# Editing a minibinder for 3-dehydroquinate dehydratase

Our target is 3-dehydroquinate dehydratase from Herminiimonas arsenicoxydans.

Target sequence: MAKNILLLNGPNLNMLGSREPEVYGSATLADVERAATEQASQAGAKLTAFQSNHEGVLIDRIQAAKKEGVDAIIINPGGLTHSSVSLRDALASVALPFVEVHVSNIHQREAFRHHSYLSGIAVGVICGLGIDGYTAAISFALKKL

Starting binder: GKYKMVISSSDNFDEEVAQLKKEGSKAFAFQIDRETGEILNAKLSSIDDDNFIEYLDEEELELFEEALEFMEDVAEIFKNI

Here is the predicted structure of the unmutated complex.
Amino acid sequence: MAKNILLLNGPNLNMLGSREPEVYGSATLADVERAATEQASQAGAKLTAFQSNHEGVLIDRIQAAKKEGVDAIIINPGGLTHSSVSLRDALASVALPFVEVHVSNIHQREAFRHHSYLSGIAVGVICGLGIDGYTAAISFALKKL
Amino acid sequence: GKYKMVISSSDNFDEEVAQLKKEGSKAFAFQIDRETGEILNAKLSSIDDDNFIEYLDEEELELFEEALEFMEDVAEIFKNI
């Protein structure tokens, strides 16, 4: 059961809720991060949230997780899902269990979005549930990881 | 436990499961209704048989039952609309 969770959001997730709220809802990334932190706290766990549009910054953040006592990662990698071997390698190198989350259903989009460099090493994948996907992923980490 | 869990609201669920099989990923995959959280379909990616439970050994069956228990938690998320 995870006690120290790192929530990562990749490129463009800082725009959640600020554009097209009629399509994606009005919840912002700040709203998601606040709810995630509270969900973990209510279960007696710590959750730290981090977002970057920069691949190398995300990689550095992942590499620091082990020293900080992180025991599970929840990551929405944004477009890096489909392009970043380096992000995959960072996650593999720290050997922490992680859940891959996507707000939209990546399989209903362009063909190049159907492949994930992360899914082969993730312990779970949740897609197409909107921001409720984060809630489900955190619940999984708290109960199974 | 070498099985991962996949949860998706996709209308293309069968295609998603086929892709998991093509990649060699062993997954318990669940299609859910995004609005209600209801489980619409469940599949094991490595087996093209709706009766896949019959092929599970005791340890695999325990893992599947644990996955189903977690799906009840997912359904509760949608009840708190």

Every structure and binding outcome we discuss is a computed prediction, not a measurement.

## D11N

We begin with D11N, in a binder loop, and the ranking stays about level. Aspartate and asparagine both just graze the target's Gln108, so the charge seems to matter little here. We keep the starting binder as our parent sequence.

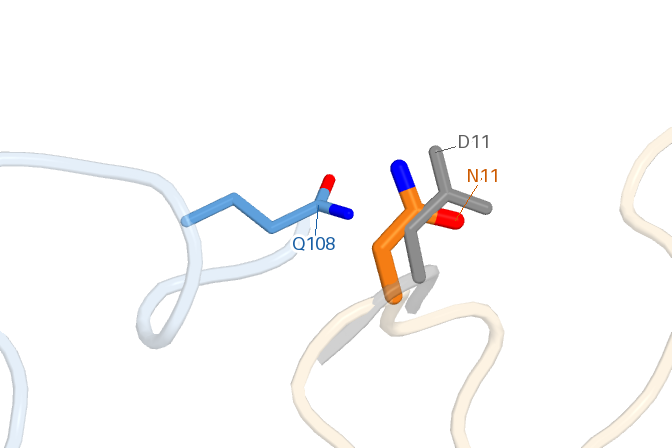
D11N beside target Gln108, with the old side chain in gray, the new one in orange and the target in blue. In every panel, a dashed line is a polar contact in that particular model; a bond that most other predictions lack is treated as absent in the text.

## S25I

S25I, in another loop, brings a large predicted gain. Serine has no lasting contact with the target, whereas isoleucine rests against its Ser119 and Gly120, probably covering surface that a small polar residue leaves exposed. Hydrogen bonds shift too: binder Lys4 trades the backbone of target Ser119 for that of Ala122. This becomes the parent sequence.

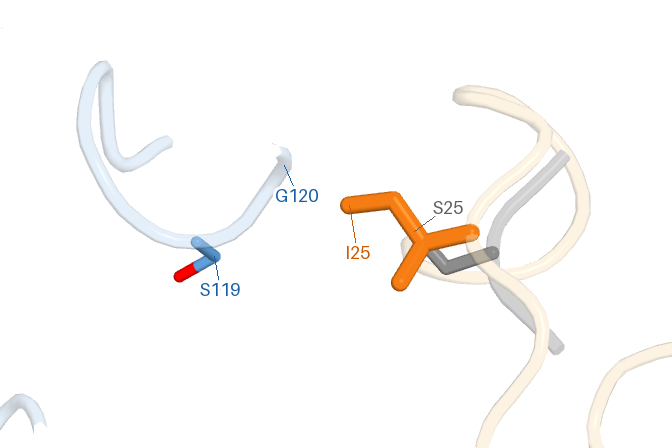
S25I with target Ser119 and Gly120.

## F70I

With F70I, in the binder's second helix, predicted affinity is far lower. Phenylalanine lies against target Ser139, Phe140 and Lys144; isoleucine no longer reaches Ser139. Both are hydrophobic, which suggests that the broad ring is what suits this target helix. Phe70 stays.

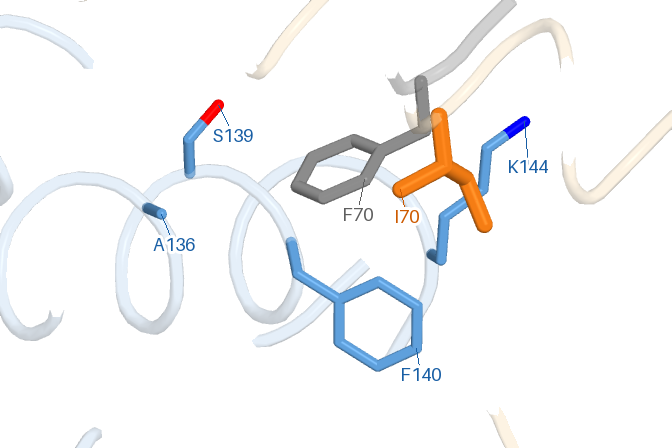
F70I with target Ala136, Ser139, Phe140 and Lys144.

## K4R+S8F

K4R+S8F, both in the first strand, ranks far lower. Arginine keeps lysine's hydrogen bond to the backbone of target Ala122 but loses the one to Gly120. Phenylalanine meets target His107 and Cys127, yet binder Met5 and Ser9 lose backbone hydrogen bonds to target Val123 and Cys127. The pairing of strands appears disturbed, though we cannot say by which edit. We keep neither.

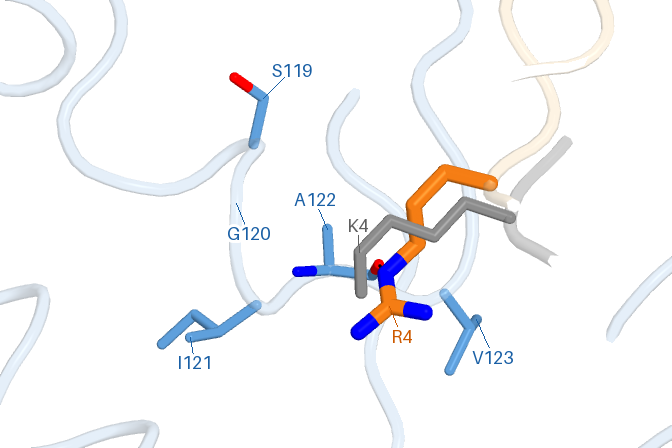
K4R along target residues Ser119 to Val123.

## E16R

Reversing a charge in the first helix with E16R leaves predicted affinity essentially unchanged. Arginine still leans on target His107 and adds a hydrogen bond to it, while binder Asp11 loses one to target Gln108. These and other small shifts may cancel out, and we stay with Glu16.

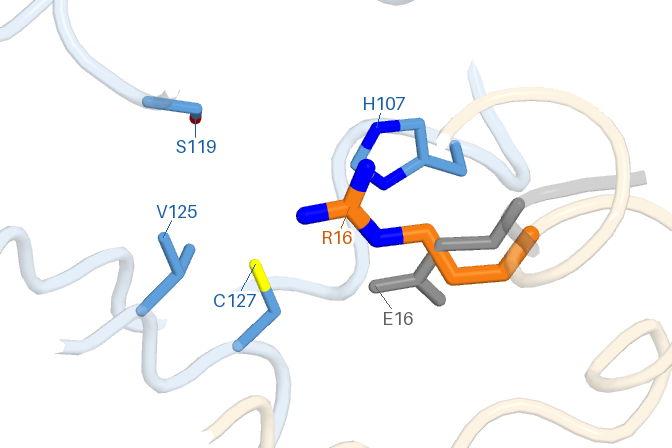
E16R with target His107, Ser119, Val125 and Cys127.

## E23L

Further along that helix, E23L is predicted to weaken binding greatly. Glutamate forms a hydrogen bond with target His115, while leucine can only sit against it. That histidine seems to prefer a polar partner, so we retain Glu23.

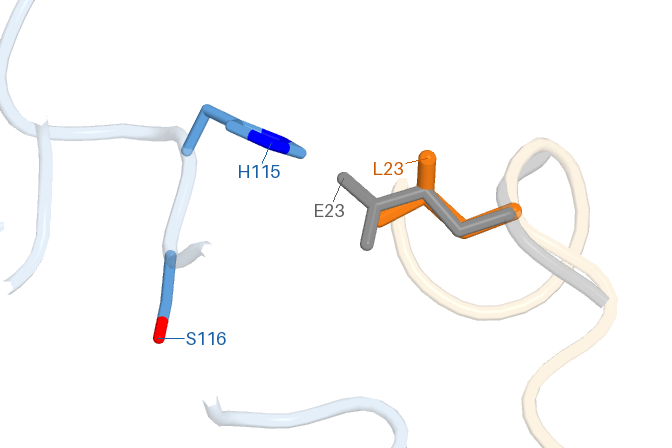
E23L beside target His115 and Ser116.

## V74A

V74A, in the second helix, gives a large predicted loss. Valine only brushes target Ala136, and the alanine variant cannot be placed reliably on the target, so the contacts do not explain the drop. Perhaps valine supports the binder's own fold. We leave it in place.

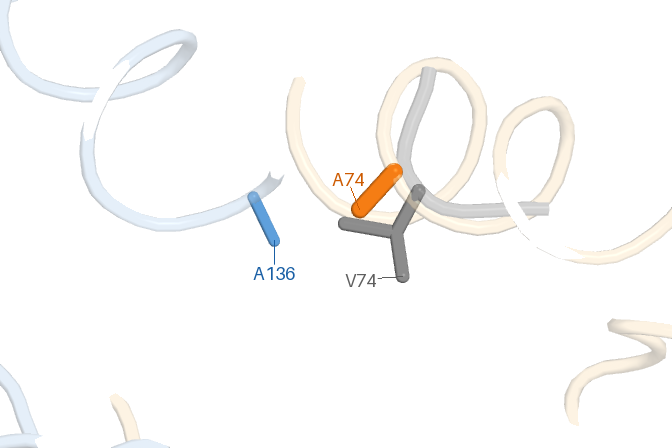
V74A near target Ala136.

## V6W+A67Y

Now we take V6W+A67Y, and this variant ranks higher. In the first strand, valine hardly reaches target Val125, but tryptophan spreads across His107, Ser119 and Val125. In the second helix, tyrosine meets target Phe140, where alanine has no steady partner. Either ring could be filling unused space, and we cannot divide the credit. Both enter the parent sequence.

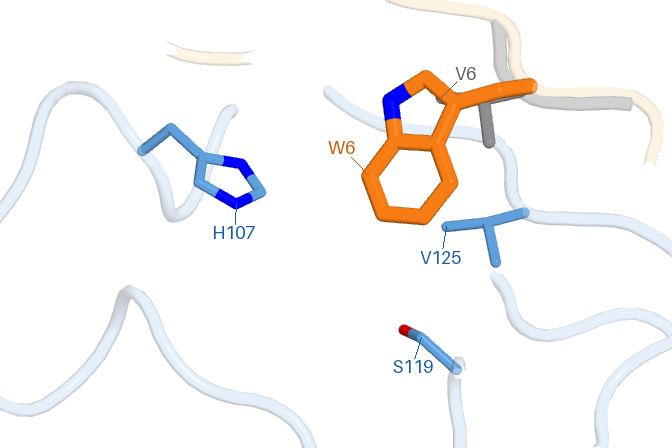
V6W with target His107, Ser119 and Val125.

## I77R

Predicted affinity is lower with I77R, late in the second helix. Isoleucine nestles against target Asp132, Thr135 and Ala136. Arginine gives that up for a hydrogen bond to target Ser139 and puts its positive charge near Lys143. Binder Arg34 also loses its hold on target Leu129 and Asp132. Lost packing and repulsion probably both contribute, and Ile77 stays.

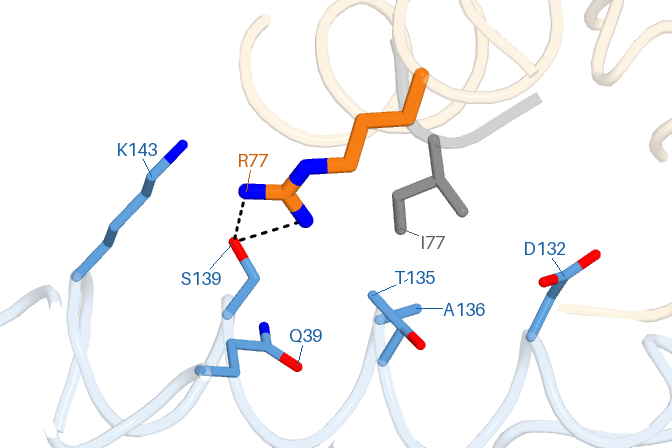
I77R with target residues including Asp132, Thr135, Ala136, Ser139 and Lys143.

## K4H+D73T

K4H+D73T is a predicted loss. In the first strand, histidine, like arginine earlier, holds the backbone of target Ala122 but not Gly120. In the second helix, threonine still touches target Lys143 but cannot form aspartate's salt bridge. Either loss could be responsible, and we carry neither edit forward.

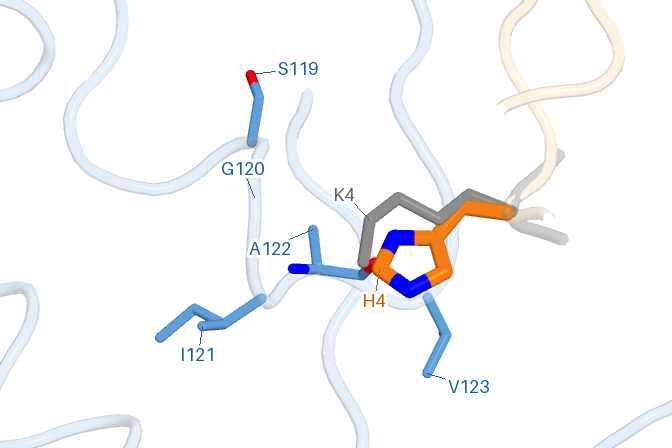
K4H along target residues Ser119 to Val123.

## F78L

Near the end of the second helix, F78L is predicted to strengthen binding. In the parent sequence, phenylalanine contacts target Asp132; leucine keeps that contact and also settles against Leu129. The smaller, more flexible side chain may fit this corner better. Binder Ser9 and Asn12 also gain hydrogen bonds, to target Asn105 and the His107 backbone. This is our new parent sequence.

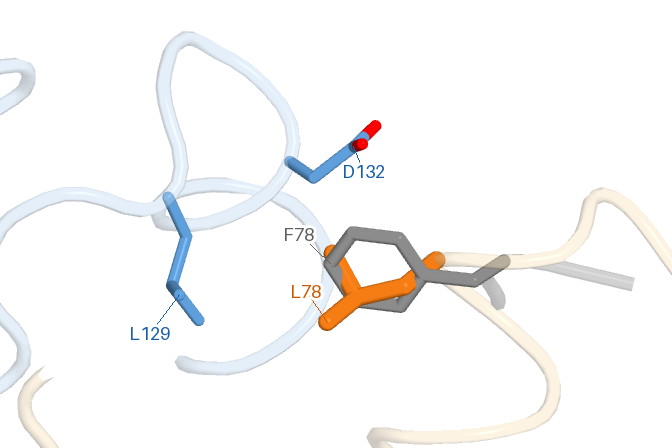
F78L with target Leu129 and Asp132.

## I7E+N12F

The variant I7E+N12F ranks far lower. In the parent sequence, the first strand's Ile7 pairs its backbone with target Val125 and Cys127 and rests on Ile126, while the loop's Asn12 bonds to the backbone of target His107. The variant has no trustworthy placement, so its contacts are unknown. Burying a charge beside Ile126 could be costly, but so could losing asparagine's hydrogen bond. We drop both edits.

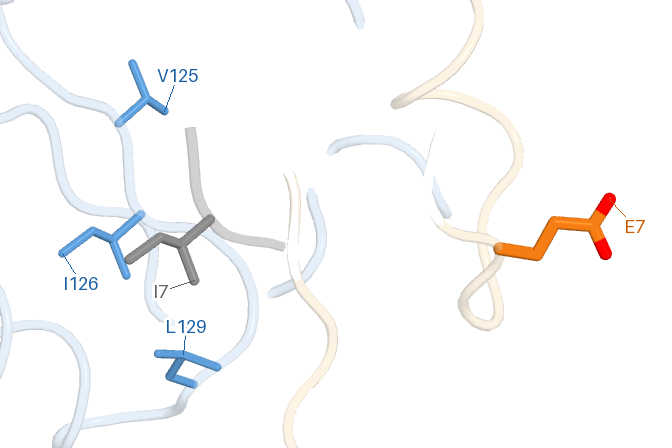
I7E overlaid on the pose of the parent sequence, with target Val125, Ile126 and Leu129.

## E66A

E66A, in the second helix, makes little difference to the ranking. Glutamate and alanine alike only skim target Lys144, suggesting that this position lies at the rim of the interface. The parent sequence stands.

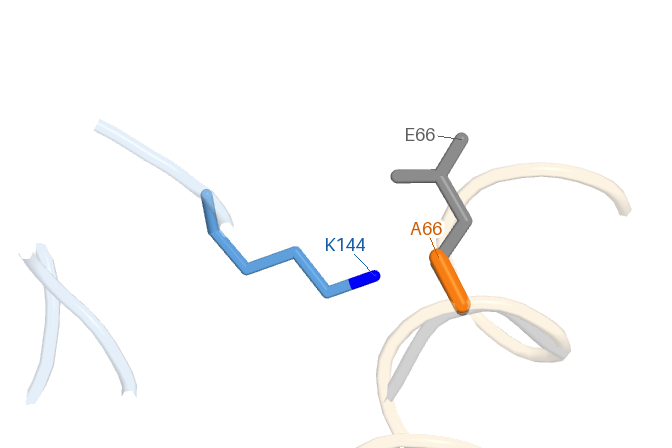
E66A near target Lys144.

## Q19N

Predicted affinity holds steady with Q19N, in the first helix. Both amides make only glancing contact with target His114, so shortening the side chain probably gives up little. We keep Gln19.

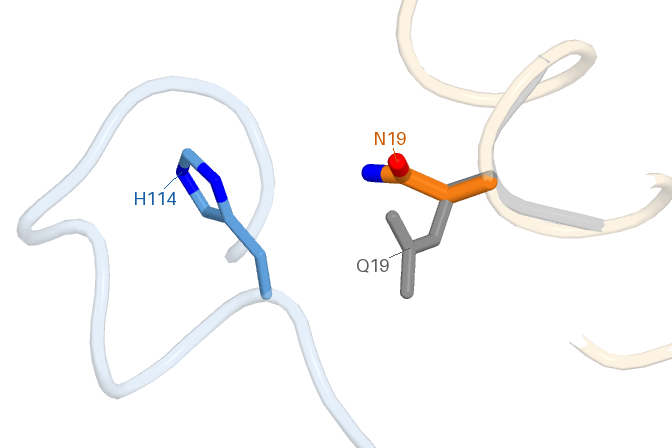
Q19N near target His114.

## E66D

Back in the second helix, E66D ranks about the same as the parent sequence. Unlike glutamate, aspartate sits against target Lys144 and forms a salt bridge. Why no gain? Exposed ion pairs compete with water, which may be the case here. Glu66 remains.

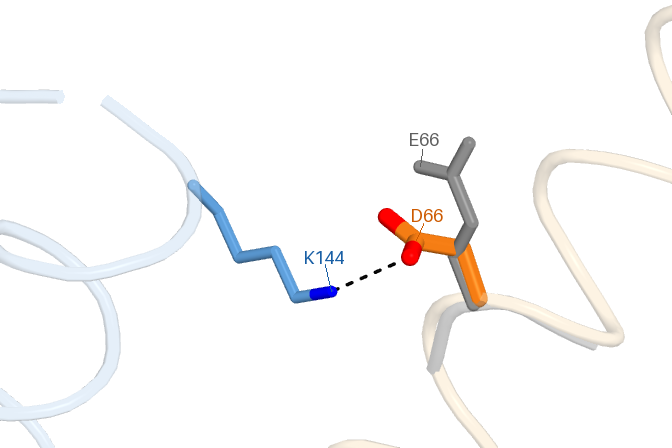
E66D beside target Lys144.

## I32W+F70L

I32W+F70L produces a large predicted loss. In the second strand, tryptophan contacts target Leu129, as isoleucine does. In the second helix, leucine keeps target Ser139 and Phe140 but loses Ala136. That echoes F70I and hints again at the ring, although tryptophan's bulk could also be at fault. Neither edit is kept.

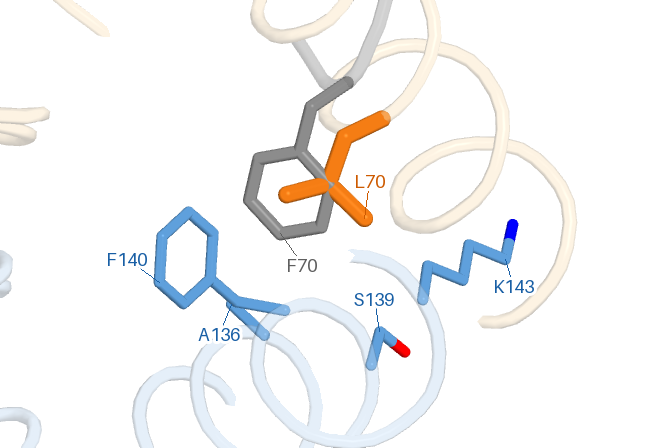
F70L with target Ala136, Ser139, Phe140 and Lys143.

## V6W+S25I+A67Y+F78L

Our best design overall carries V6W+S25I+A67Y+F78L. It ranks far higher than the start, and its interface is predicted with confidence.

Final binder: GKYKMWISSSDNFDEEVAQLKKEGIKAFAFQIDRETGEILNAKLSSIDDDNFIEYLDEEELELFEEYLEFMEDVAEILKNI

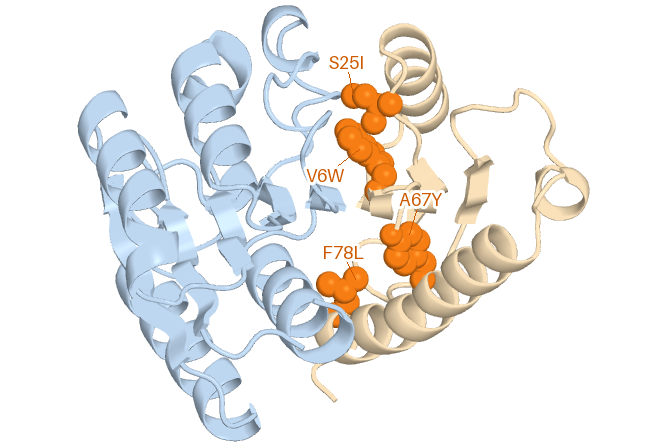
The whole final complex, with the target in pale blue, the binder in pale orange and side chains that differ from the start as orange spheres.

So what does this target want? The predictions favor a binder strand that pairs with target Val123, Val125 and Cys127 through the backbones of Met5, Ile7 and the adjoining Ser9. Around it, they favor lysine at binder position 4 to reach the target's backbone, a hydrophobic isoleucine at 25, and a hydrogen-bonding glutamate at 23. Aromatic residues at 6 and 67 are favored together, though untested apart.

Along the binder's second helix, the predictions prefer phenylalanine at 70, valine over alanine at 74, and aliphatic side chains at 77 and 78. Binder Ile32 and Arg34 cover target Leu129, and Asp73 pairs with target Lys143, though none was edited alone. Binder positions 11, 16, 19 and 66 tolerate the edits we see, without predicted gain.

The predictions argue against shrinking binder positions 70 or 74, putting leucine at 23, or placing a positive charge at 77. With less certainty, since those edits come in pairs, they also argue against replacing Lys4, adding a charge at 7, or adding bulk at 8.